Client: Which surface of the target, a GLPGLI family protein from Flavobacteriales, does this 94-residue minibinder cover?

The target sequence is: MKKLLYSFLLLSSATLFAQQKNPAVKFAVADNVIGTVELFNSYKDRLQVSKVYNTASNLPSALKKYSSVFTKGVTEYKFKNGGNAFDRMSLAEINTQYKLPEDNPVFIEGYEFTDPKNTQIYPQINKRTEIKDYNGKKTLFIYTTGE

The starting binder is: MNYTKEEAKKRYKELIEEVVKGSIEAAFDLISLFEFMVENNPELLLELAEEVESITLESLRKKYGNPAKNLAYYLRILKRIAKHYKKKLKKKQQ

Consultant: Mostly a long loop, along with nearby helix and strand residues. All structures and outcomes here are computed, not measured.

Client: What is the expected binding outcome of the first step, p.Arg76Gln?

Consultant: Probably diminished binding, so Arg76 stays in binder helix 5. Neither version has a reliable placement on the target, so contacts cannot explain the difference.

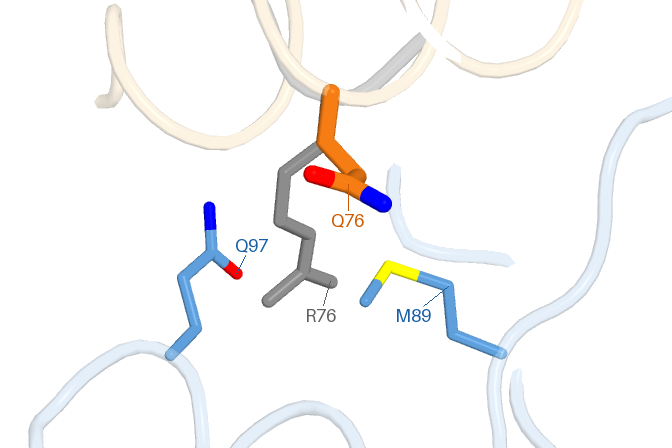
The p.Arg76Gln swap near target Met89 and Gln97, with the old binder overlaid on the new pose (old side chain gray, new orange, target residues blue). Only one of the repeated predictions is pictured each time, with dashes for its possible hydrogen bonds; some don't hold up in repeat predictions, and the text doesn't count them.

Client: Up, down, or flat: binding after p.Tyr73Gln?

Consultant: Up, by prediction, and this becomes the baseline. The previously unsettled binder now has a defined position, with Gln73 in helix 5 against target Asp87. A smaller side chain may fit there more easily than an aromatic ring.

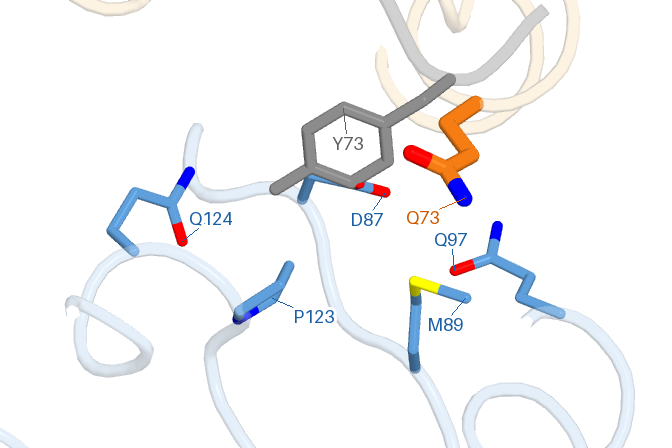
The p.Tyr73Gln swap near target Asp87, Met89 and Pro123.

Client: Is p.Ser32Asp good or bad news for binding?

Consultant: Neither, as modelled, so Ser32 stays. This serine in binder helix 2 only grazes target Arg46, whereas aspartate forms a salt bridge with it. The cost of taking water away from the charges may cancel their attraction.

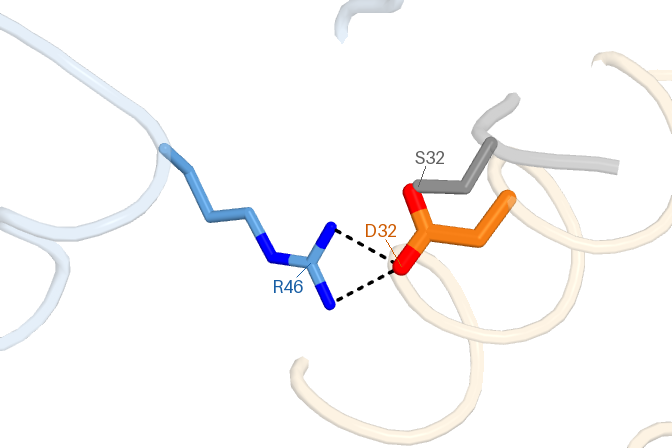
The p.Ser32Asp swap beside target Arg46.

Client: Is p.Phe28Trp an upgrade or a downgrade?

Consultant: A predicted sideways move, so Phe28 remains. From binder helix 2, it nestles among target Tyr43, Arg46, Phe79, Ala85 and Phe86. Tryptophan keeps these, reaches target Asn84 and adds a backbone hydrogen bond to Arg46. However, binder Ile24 loses its packing on Tyr43 and Phe86, and binder Glu25 its salt bridge to Arg46, perhaps offsetting the gains.

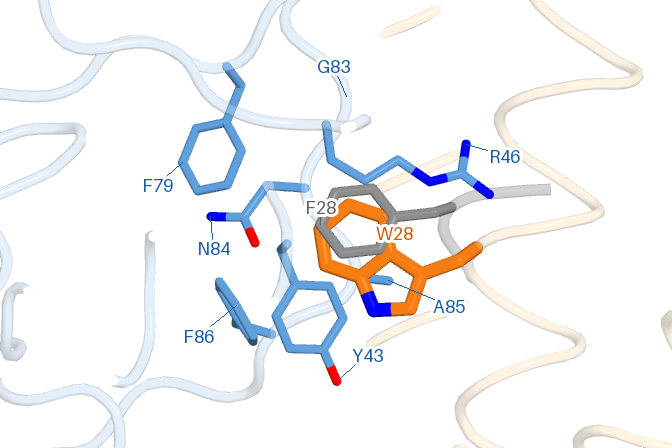
The p.Phe28Trp swap among target Tyr43, Arg46, Phe79 and Phe86.

Client: What should I expect from p.His84Tyr?

Consultant: Probably unchanged binding, and the baseline stands. Binder His84, in helix 5, skims target Gly82. Tyrosine hydrogen-bonds to that glycine's backbone, but binder Glu35 comes away from target Asn81, possibly an even trade.

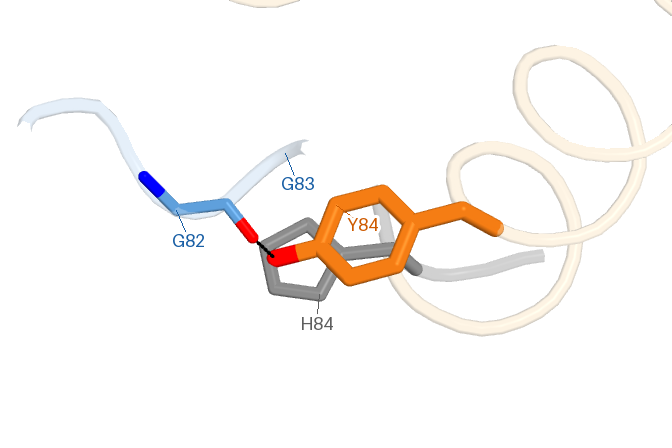
The p.His84Tyr swap near target Gly82 and Gly83.

Client: Does binding go up, down, or stay flat with p.Ile31Gln?

Consultant: Down, in the prediction, so Ile31 stays in binder helix 2, against target Gly83 and Ala85. Glutamine adds contact with target Asn84 and a hydrogen bond to Ala85's backbone, while binder Arg80 gains a salt bridge to target Asp87. Yet binder Ala27 and Ile77 lose their packing on Ala85, as does binder Glu35 on target Asn81. The polar gains apparently cannot replace that close fit.

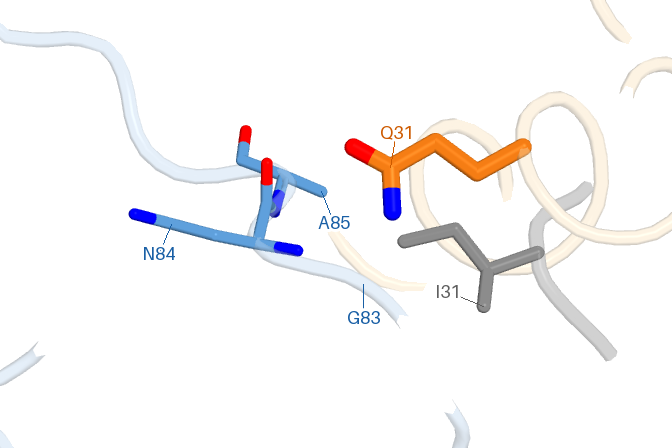
The p.Ile31Gln swap beside target Gly83, Asn84 and Ala85.

Client: What kind of news is p.Arg80Trp?

Consultant: Very bad news for predicted binding, so Arg80 stays in binder helix 5. Although it lies near the like charge of target Arg88, replacing it leaves no dependable binding arrangement. A rigid ring may not fit where a flexible, polar chain does.

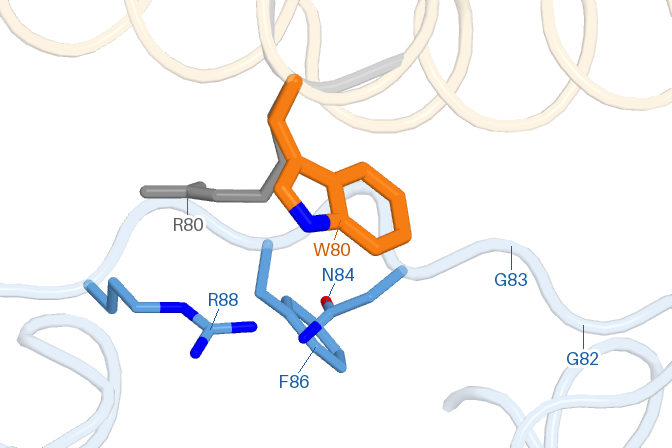
The p.Arg80Trp variant overlaid on the earlier pose, near target Asn84, Phe86 and Arg88.

Client: Would p.Glu35Phe be an upgrade or a downgrade?

Consultant: A large predicted downgrade, and it is dropped. Binder Glu35, in helix 2, rests against target Asn81; with phenylalanine, the binder's placement becomes uncertain. This polar edge may be unsuited to a hydrophobic group.

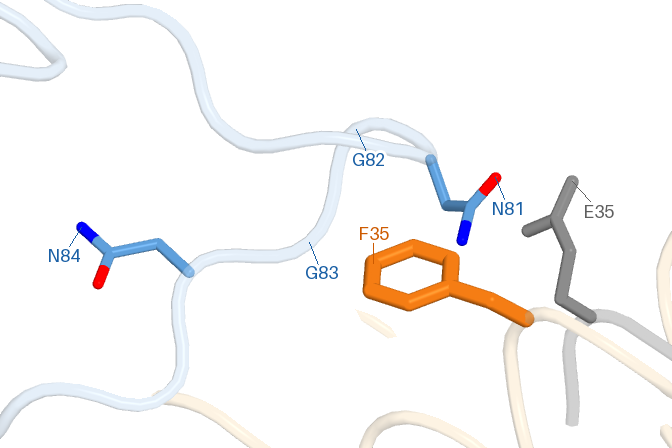
The p.Glu35Phe variant overlaid on the earlier pose, near target Asn81 and Gly82.

Client: What is the expected outcome of p.Ile24Gln?

Consultant: Probably improved binding, making this the baseline. In binder helix 2, glutamine preserves isoleucine's packing on target Tyr43 and Phe86, and adds hydrogen bonds to target Gln124 and the Ala85 backbone. Binder Ala27 and Ile77 lose their packing on Ala85, but here the amide's bonds seem to outweigh that.

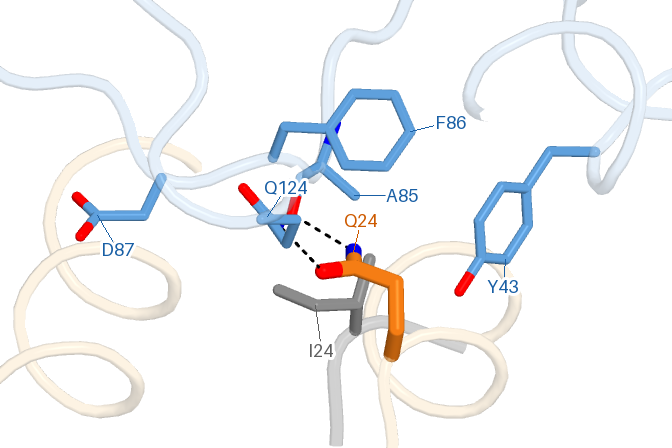
The p.Ile24Gln swap among target Tyr43, Ala85, Phe86 and Gln124.

Client: Up, down, or flat after p.Tyr74Ser?

Consultant: Predicted binding goes up, and Ser74 joins the baseline. Neither residue at this binder helix 5 position keeps a consistent contact with the target, so the contacts leave the gain unexplained.

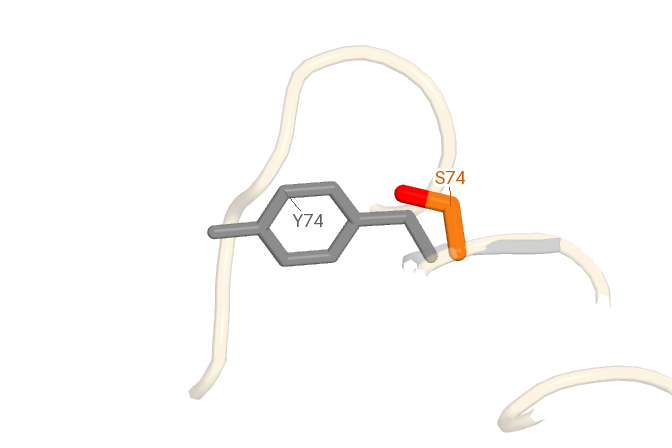
The p.Tyr74Ser swap, with no target residue close enough to draw.

Client: Is p.Gln24Arg good news or bad?

Consultant: Very bad, as computed, so Gln24 stays. In the baseline, this binder glutamine lies against target Tyr43 and Phe86 and bonds to the Ala85 backbone. Arginine merely brushes these and target Gln124. Binder Ala27 and Ile77 regain their packing on Ala85, but the longer, charged side chain seems a poor substitute for the amide.

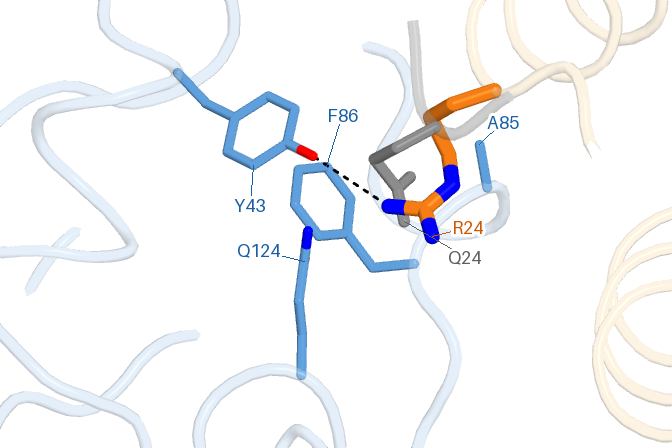
The p.Gln24Arg swap among target Tyr43, Ala85, Phe86 and Gln124.

Client: Together, are p.Gln73Tyr and p.Ile77Val an upgrade or a downgrade?

Consultant: A steep predicted downgrade, so neither is kept. Binder Gln73 and Ile77, both in helix 5, lean on target Asp87. Tyrosine meets target Pro123 instead, valine touches target Ala85 and Asp87, and binder Gln24 gains a hydrogen bond to target Gln124. The earlier step at position 73 casts suspicion on tyrosine, but this pair cannot separate the effects.

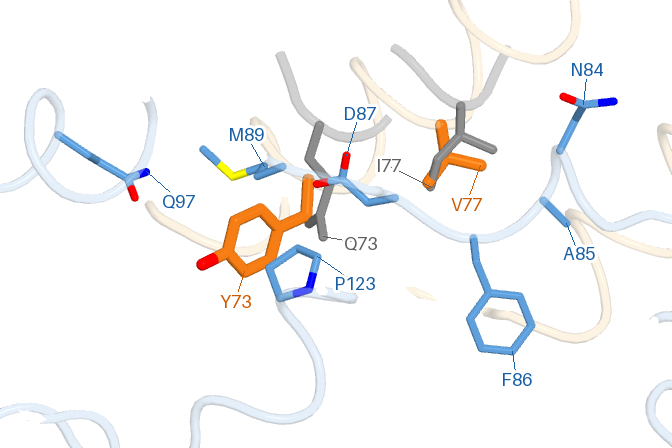
The p.Gln73Tyr and p.Ile77Val swaps near target Ala85, Asp87 and Pro123.

Client: What is p.Ala27Tyr expected to do?

Consultant: Probably diminish binding sharply, so Ala27 remains. In binder helix 2, it just reaches target Ala85, and with tyrosine no convincing complex emerges. That light contact may mark a gap too narrow for a ring.

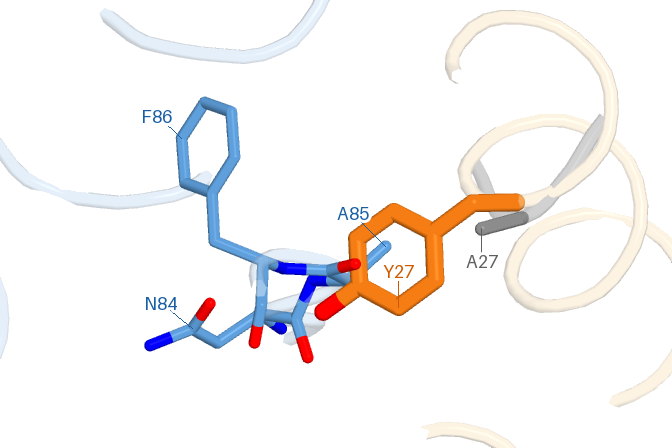
The p.Ala27Tyr variant overlaid on the earlier pose, beside target Asn84, Ala85 and Phe86.

Client: Which way does binding go with p.Glu35Leu?

Consultant: Far down, by prediction, and the baseline holds. Binder Glu35 now only grazes target Asn81, yet leucine leaves the binder without a reliable position. Taken with phenylalanine, this suggests that the site disfavors hydrophobic side chains.

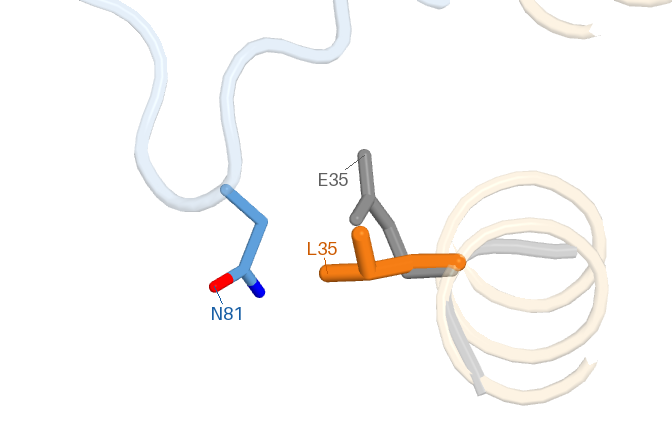
The p.Glu35Leu variant overlaid on the earlier pose, beside target Asn81.

Client: Is combining p.Glu35Asn and p.Gln73Ala good or bad news?

Consultant: Good news for predicted binding, and both enter the baseline. Binder Asn35 stays polar and skims target Asn81, as glutamate does. Binder Ala73 touches target Asp87 more lightly than glutamine, while binder Arg76 gains packing on target Met89. Less bulk may let helix 5 settle, but neither swap can be credited alone.

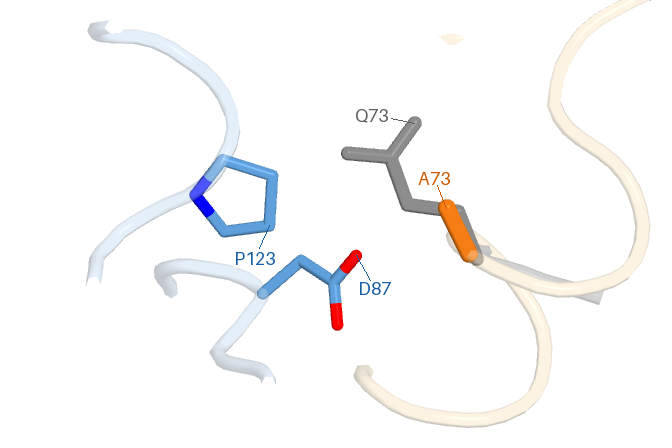
The p.Gln73Ala swap near target Asp87 and Pro123.

Client: Upgrade or downgrade for p.Ile31Val?

Consultant: Neither; modelled binding is about level, so Ile31 stays. This binder isoleucine covers target Gly83, Asn84 and Ala85, while valine keeps only Gly83. Given the glutamine result, branched, nonpolar character may matter more than reach.

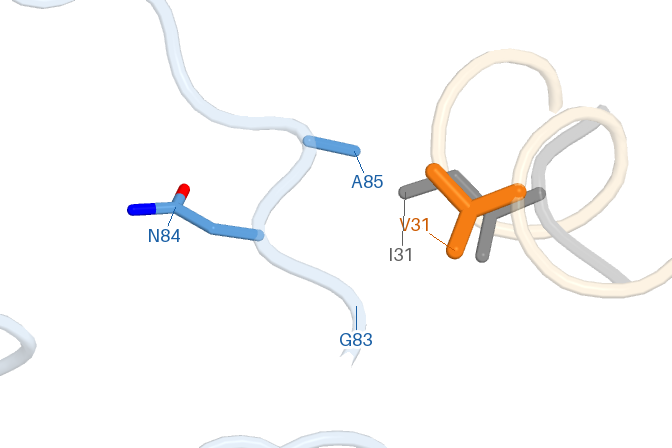
The p.Ile31Val swap beside target Gly83, Asn84 and Ala85.

Client: What binding outcome is expected of p.Phe28Gln?

Consultant: Probably much diminished binding, so Phe28 is retained. Without its ring among target Tyr43, Arg46, Phe79, Ala85 and Phe86, the binder has no trustworthy placement. Since tryptophan is tolerated, this patch appears to need a broad aromatic surface.

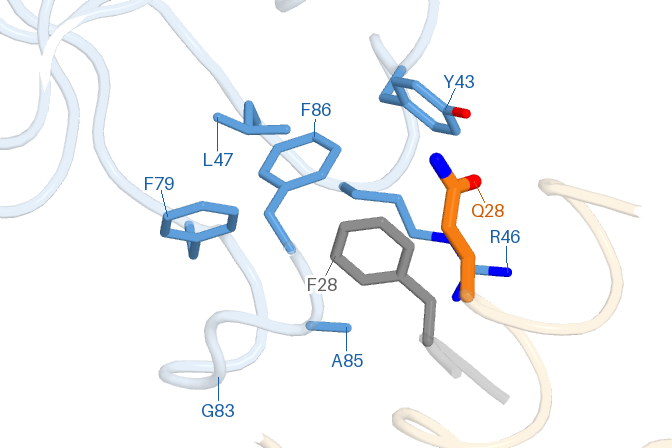
The p.Phe28Gln variant overlaid on the earlier pose, among target Tyr43, Arg46, Phe79 and Phe86.

Client: Which design ranks highest overall?

Consultant: The one carrying p.Ile24Gln, p.Glu35Asn, p.Tyr73Ala and p.Tyr74Ser. It ranks far above the start, with a confidently predicted interface.

Its sequence is: MNYTKEEAKKRYKELIEEVVKGSQEAAFDLISLFNFMVENNPELLLELAEEVESITLESLRKKYGNPAKNLAASLRILKRIAKHYKKKLKKKQQ

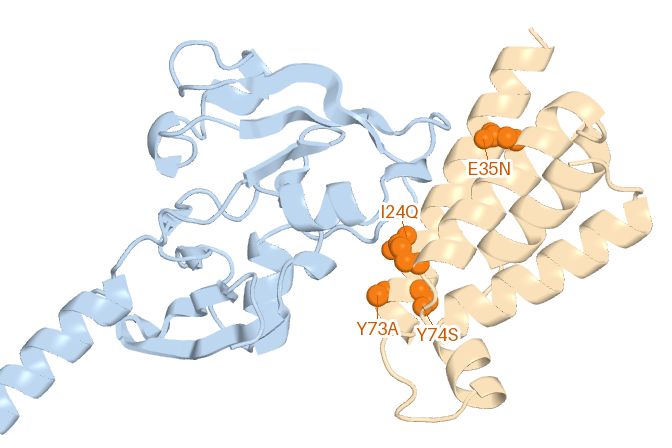
The whole final complex, with the target pale blue, the binder pale orange and side chains that differ from the start as orange spheres.

Client: What does this target want from a binder?

Consultant: The predictions favor two helices gripping its loop. On binder helix 2, they favor an aromatic residue at 28 against target Tyr43, Phe79 and Phe86, glutamine at 24 bonding to the target Ala85 backbone, and isoleucine or valine at 31. Binder Glu25 and Asp29 form salt bridges with target Arg46, though no swap tests them.

On binder helix 5, Arg76 pairs with target Asp87 and rests on Met89, while binder Ile77 lies against target Phe86 and Asp87. Binder Arg80 hydrogen-bonds to the target Phe86 backbone and lies along Arg88 despite their shared charge.

Around that core, the predictions favor small binder residues at 27, 73 and 74, and a polar one at 35. They argue against tyrosine at those small sites, hydrophobic residues at 35, arginine at 24, tryptophan at 80, and glutamine at 28, 31 or 76. An added hydrogen bond or salt bridge does not by itself ensure better predicted binding.